# Recognizing a bacterial antitoxin domain with a helical minibinder

A surface that mixes hydrocarbon with charge poses a chemical problem: a partner must cover the nonpolar groups without stranding the charged ones away from water. The site considered here, on a bacterial antitoxin Xre-like helix-turn-helix domain-containing protein, is such a surface, with aliphatic and aromatic side chains lying among arginines.

Target sequence: MFGQSIGIQAGKLEDLIVTLKKGLPVSSLNKLCKHMGVPESRLATTVNIAQRTLTRRKLEGRFRPDESERVLRIARLFERAVAVMGSEQSAQQWFQSTGQRPWKENTSGVRRHGTWRSGS

Starting binder, 63 residues: SRRALRQFLRELKELYDAVAAEYREDEKHAGPGNLSPSQERQYASQFSWLERLIASVEARLAQ

Modelled complex:
Amino acid sequence: MFGQSIGIQAGKLEDLIVTLKKGLPVSSLNKLCKHMGVPESRLATTVNIAQRTLTRRKLEGRFRPDESERVLRIARLFERAVAVMGSEQSAQQWFQSTGQRPWKENTSGVRRHGTWRSGS
Amino acid sequence: SRRALRQFLRELKELYDAVAAEYREDEKHAGPGNLSPSQERQYASQFSWLERLIASVEARLAQ
Repeated sequence: MFGQSIGIQAGKLEDLIVTLKKGLPVSSLNKLCKHMGVPESRLATTVNIAQRTLTRRKLEGRFRPDESERVLRIARLFERAVAVMGSEQSAQQWFQSTGQRPWKENTSGVRRHGTWRSGS
Repeated sequence: SRRALRQFLRELKELYDAVAAEYREDEKHAGPGNLSPSQERQYASQFSWLERLIASVEARLAQ
């Protein structure tokens, strides 16, 4: 079931579109932080929401649609990891063990060579 | 379960490709090398994280 980490039910694209057009409640970010076991500041940075913007969104009550899309992207990834690992705790440990430190290679590496391709 | 891991791997690779496409579109609009430092850091962080997750899943599948 998608959306549990941010407190919504989201089955497929049409549900996501409606939610994104309204904008996620700011509480969605807090709920995702608790599920993932990460500080709010780190998650906000990951989804490119400056701290001053976050403070303003908390007064307004909702994220903008573009901000909401980025939060949903991370939530979907975490929820899939929970399904694979069997529990939130195991998924949290996986993210902490594999993504805890920033990779130090330069940004010119954004063009990746490797075995990865779009899946069918 | 290996089936679940293979599905997760496919989704991670699909997400990687989507992020790469977004980066390429942003770079096209801004001109090569003209993305803001904040955008570059955001994309670099996402690519680095996804690469490590993909490698972790592949390692589990190799067991």

All structures here are predicted, and every verdict on binding is computed from them rather than measured.

## 1. K13A and W49S

Once K13A in helix 1 and W49S in helix 2 are introduced, the design becomes a weaker predicted binder. Neither it nor the starting design can be placed reliably on the target, so contacts offer no explanation. Both replacements are dropped.

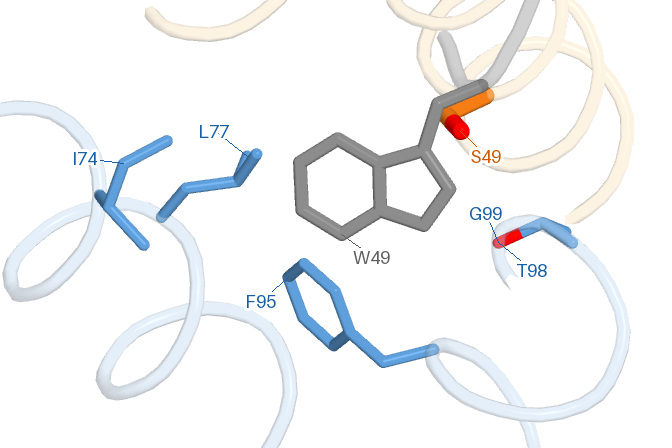
W49S, with the old side chain gray, the new one orange, and target Ile74, Leu77, Phe95, Thr98 and Gly99 blue. Dashes in these pictures mark polar contacts in a single prediction; a bond that most other predictions lack is treated as absent in the text.

## 2. D17E

With D17E in helix 1, predicted binding holds roughly steady. The replacement lengthens an acidic side chain, but the binder's placement remains uncertain and the starting design stands.

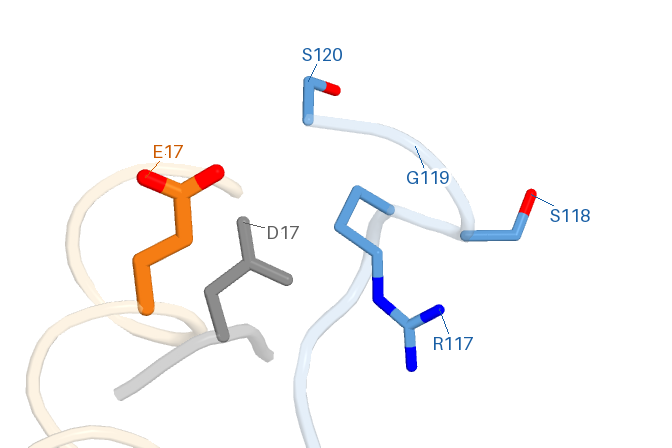
D17E with target Arg117, Ser118, Gly119 and Ser120.

## 3. K13P

In this model, K13P appears to leave the binder no better or worse at binding. Proline might distort helix 1, but without a dependable complex, little can be inferred. It is not kept.

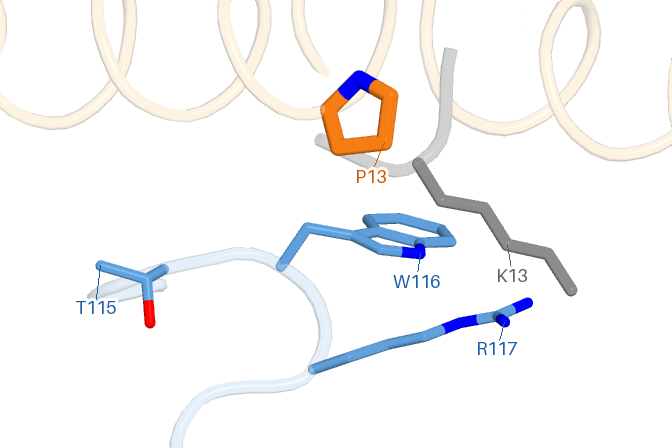
K13P with target Thr115, Trp116 and Arg117.

## 4. L50H

Modeled next is L50H in helix 2, which appears to enhance binding. The binder now adopts a credible orientation, although its more polar His50 makes no lasting contact with the target, so the benefit may be indirect. This mutant becomes the best design so far.

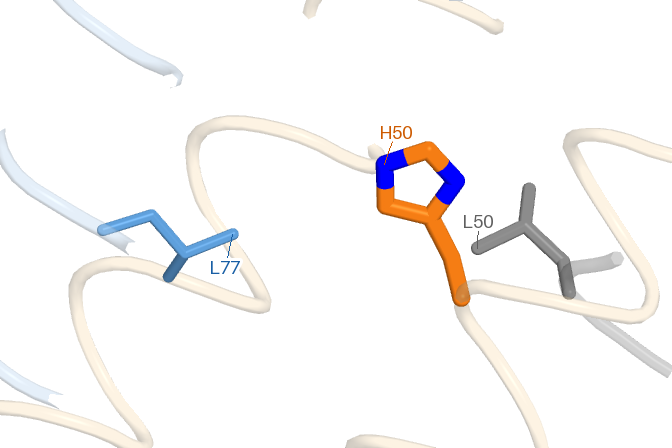
L50H with target Leu77.

## 5. L15A

Introduced into the best design so far, L15A in helix 1 produces a predicted gain in binding and is kept. Binder Leu15 rests against target Arg73, whereas Ala15 also reaches target Leu77. The binder shifts, losing contact with target Trp103 while its Lys13 meets target Trp116. Binder Asp17 touches target Thr115 and hydrogen-bonds to the Trp116 backbone. The smaller side chain plausibly lets the helix settle closer.

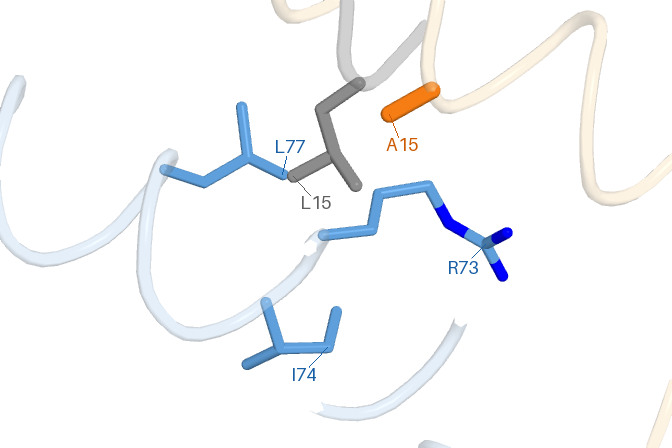
L15A with target Arg73, Ile74 and Leu77.

## 6. A15V and Y16V

The A15V and Y16V mutant's predicted grip is far looser than before, and it is discarded. Both helix 1 positions keep their target partners: Arg73 and Leu77 for position 15, Trp116 for position 16. Yet the binder moves, and its Lys13 and Asp17 lose their contacts. Valine's branched shape suits helices poorly and may disturb the fit, though neither replacement can be singled out.

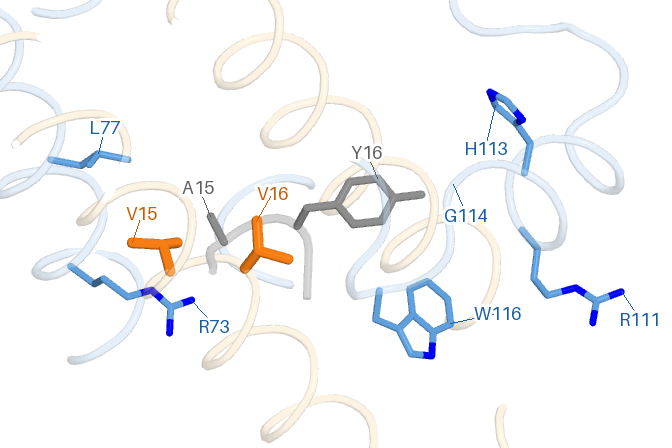
Y16V and A15V with target Arg73, Leu77, Arg111, His113, Gly114 and Trp116.

## 7. Y23F

Once Y23F removes a hydroxyl from helix 1, predicted binding is neither tighter nor weaker. Binder Tyr23 lies against target His113, whereas Phe23 has no regular partner. That contact seems dispensable, or is offset by new ones with target Thr107 and Gly99. Tyrosine stays.

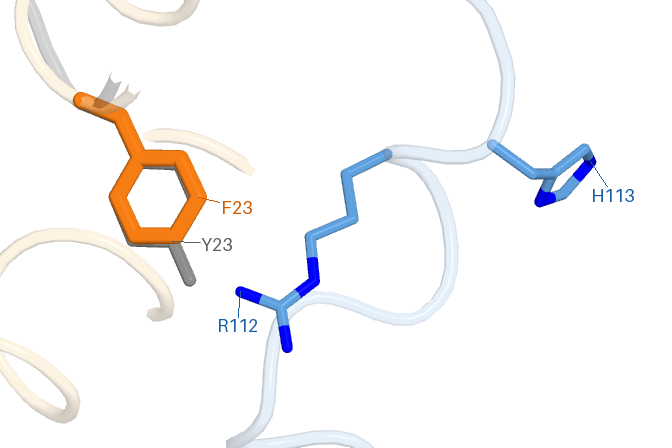
Y23F with target Arg112 and His113.

## 8. F8Q and Q42I

With F8Q in helix 1 and Q42I in helix 2, predicted binding deteriorates. Binder Phe8 nestles among target Leu77, Arg80, Ala81, Val84 and Trp94, of which polar Gln8 retains only Val84. Binder Ile42 touches target Thr45, Thr46 and Asn48, but lacks glutamine's hydrogen bonds to Asn48 and the Thr45 backbone. The binder shifts, either loss could be responsible, and both replacements are dropped.

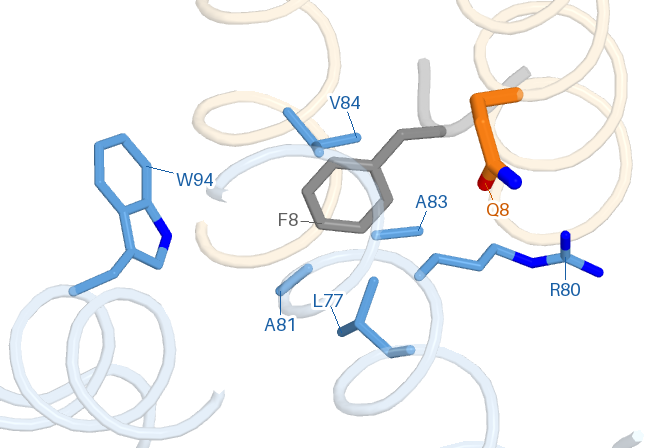
F8Q with target Leu77, Arg80, Ala81, Ala83, Val84 and Trp94.

## 9. R24L

In the model, R24L in helix 1 leaves binding about the same. Binder Arg24 only grazes target His113, Gly114 and Thr115, and leucine makes no persistent contact. Binder Asp17 and Tyr23 also release this stretch, suggesting that it contributes little. Arginine remains.

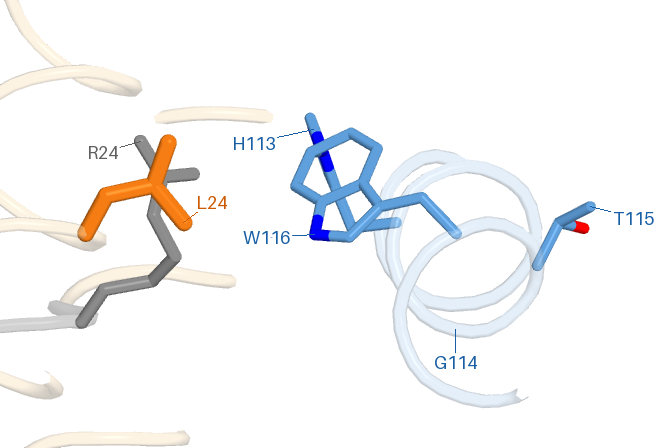
R24L with target His113, Gly114, Thr115 and Trp116.

## 10. E11Y

Modeled here is E11Y in helix 1, which appears to leave binding unaffected. Binder Glu11 forms a salt bridge with target Arg80. Tyrosine instead lies along target Arg76, Leu77 and Arg80 and hydrogen-bonds to the Arg73 backbone. Broader packing may repay the lost ion pair, but the replacement is not adopted.

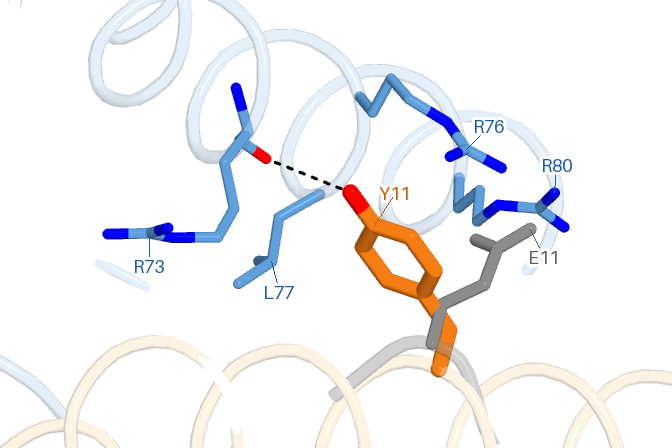
E11Y with target Arg73, Arg76, Leu77 and Arg80.

## 11. A20H and L53I

Introduced together, A20H in helix 1 and L53I in helix 2 produce a predicted loss in binding. Binder His20 presses against target His113 and Gly114, which alanine only brushes. Binder Leu53 spans target Trp94, Phe95 and Thr98, while isoleucine, branching nearer the backbone, reaches only Phe95. Poorer coverage there or added bulk at position 20 could explain the loss. Neither is kept.

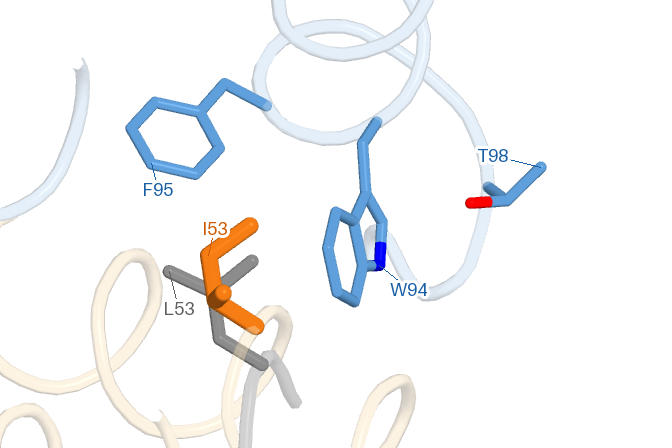
L53I with target Trp94, Phe95 and Thr98.

## 12. E22M

The E22M mutant's computed hold on the target is far looser, so glutamate stays. Methionine at this helix 1 position preserves contact with target Arg70 but cannot form the salt bridge to target Arg73. Leaving these arginines without a neighboring negative charge is the likely cost.

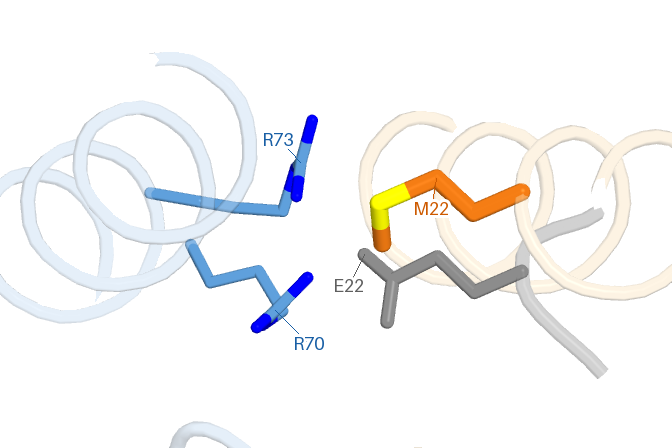
E22M with target Arg70 and Arg73.

## 13. R60M

Once R60M enters helix 2, the design becomes a tighter predicted binder, and the replacement is carried forward. Binder Arg60 touches target Met85, while Met60 also reaches target Trp94. A flexible, uncharged chain probably suits these nonpolar neighbors better. The binder shifts, and the gain comes despite its Asp17 and Tyr23 losing their target contacts.

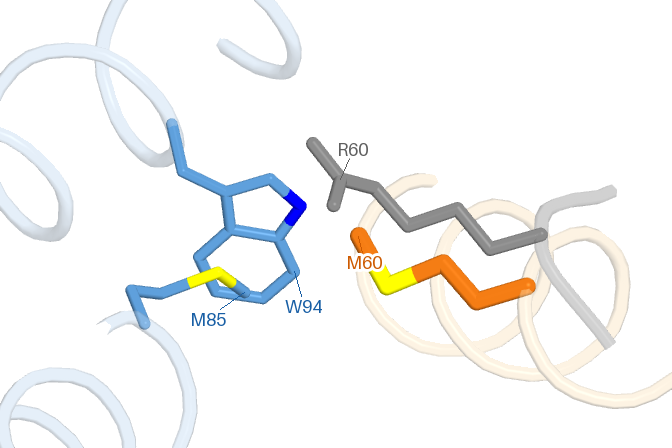
R60M with target Met85 and Trp94.

## 14. F8I

With F8I in helix 1, predicted binding deteriorates sharply against the best design so far. Isoleucine retains target Arg80, Ala81 and Trp94 but misses Leu77 and Val84. As the binder moves, its Ala15 also loses target Leu77. Hydrophobicity alone seems insufficient without the ring's breadth, even with a new salt bridge from binder Glu51 to target Arg112. Phenylalanine stays.

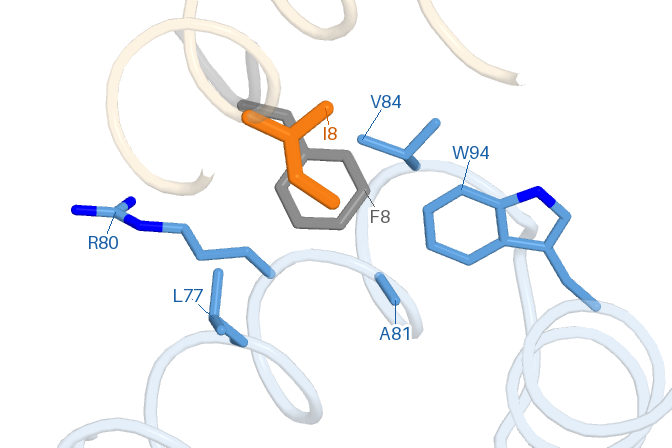
F8I with target Leu77, Arg80, Ala81, Val84 and Trp94.

## 15. D17L

In this model, D17L leaves the design no better or worse at binding. Although the binder shifts, neither side chain at this helix 1 position consistently touches the target, which may explain the indifference. The mutant is set aside.

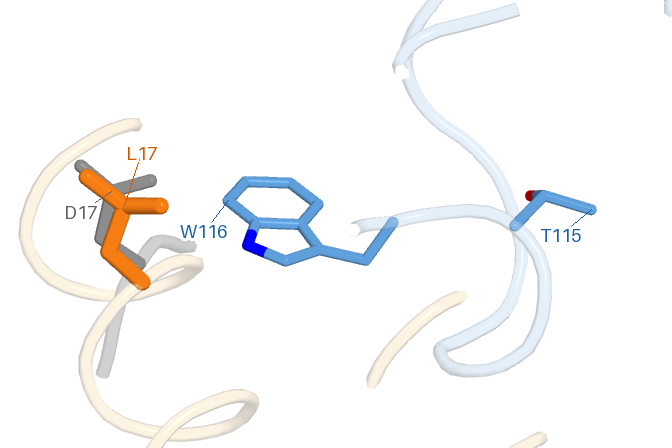
D17L with target Thr115 and Trp116.

## 16. D17N and Q42R

Modeled together, D17N in helix 1 and Q42R in helix 2 appear to enhance binding, and both are kept. Binder Asn17, like aspartate, has no stable target partner. Binder Gln42 hydrogen-bonds to the backbone of target Thr45, whereas the longer arginine lies against target Thr45 and Ala50 and hydrogen-bonds to Asn48. The binder repositions, bringing its Gln46 onto target Thr46. The contacts point toward Q42R, but no mutant isolates it.

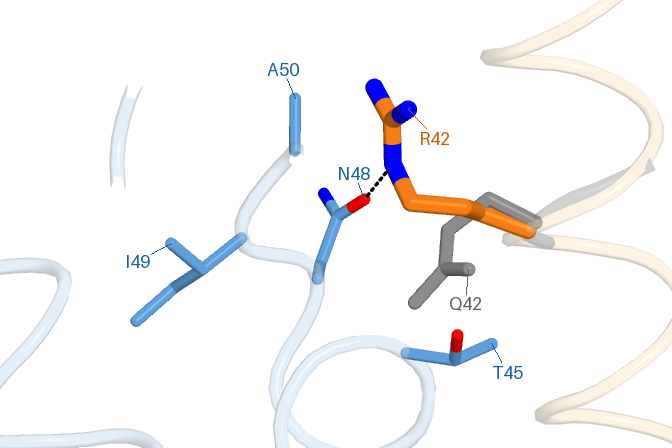
Q42R, with the old binder overlaid on the new pose, and target Thr45, Asn48, Ile49 and Ala50.

## The resulting design

The best design overall carries L15A, D17N, Q42R, L50H and R60M. It has a confidently modeled interface and is predicted to bind far better than the starting design.

Final sequence: SRRALRQFLRELKEAYNAVAAEYREDEKHAGPGNLSPSQERRYASQFSWHERLIASVEAMLAQ

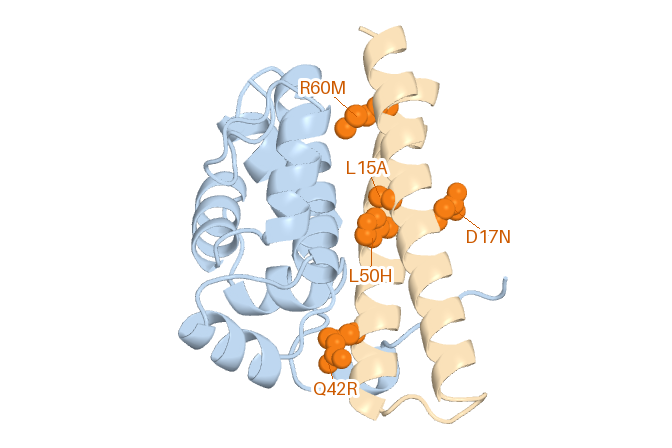
The final complex, with the target pale blue, the binder pale orange, and side chains that differ from the start as orange spheres.

## What this target wants from a binder

On binder helix 1, the predictions favor a broad aromatic ring at position 8, among target Leu77, Val84 and Trp94, a small alanine at 15, and a carboxylate at 22 to pair with target Arg73. Position 11 accepts either glutamate or tyrosine beside target Arg80.

On helix 2, they favor nonpolar coverage of target Met85, Trp94 and Phe95, supplied by binder Met60, Leu53 and Trp49, although only Met60 is tested alone. They also favor histidine over leucine at 50 and, less certainly, a long hydrogen-bond donor at 42 near target Asn48.

The predictions argue against removing the ring at 8 or the charge at 22. Paired replacements also suggest caution with valine at 15 and 16 and isoleucine at 53. The single replacements tried at binder positions 17, 23 and 24 bring no predicted benefit.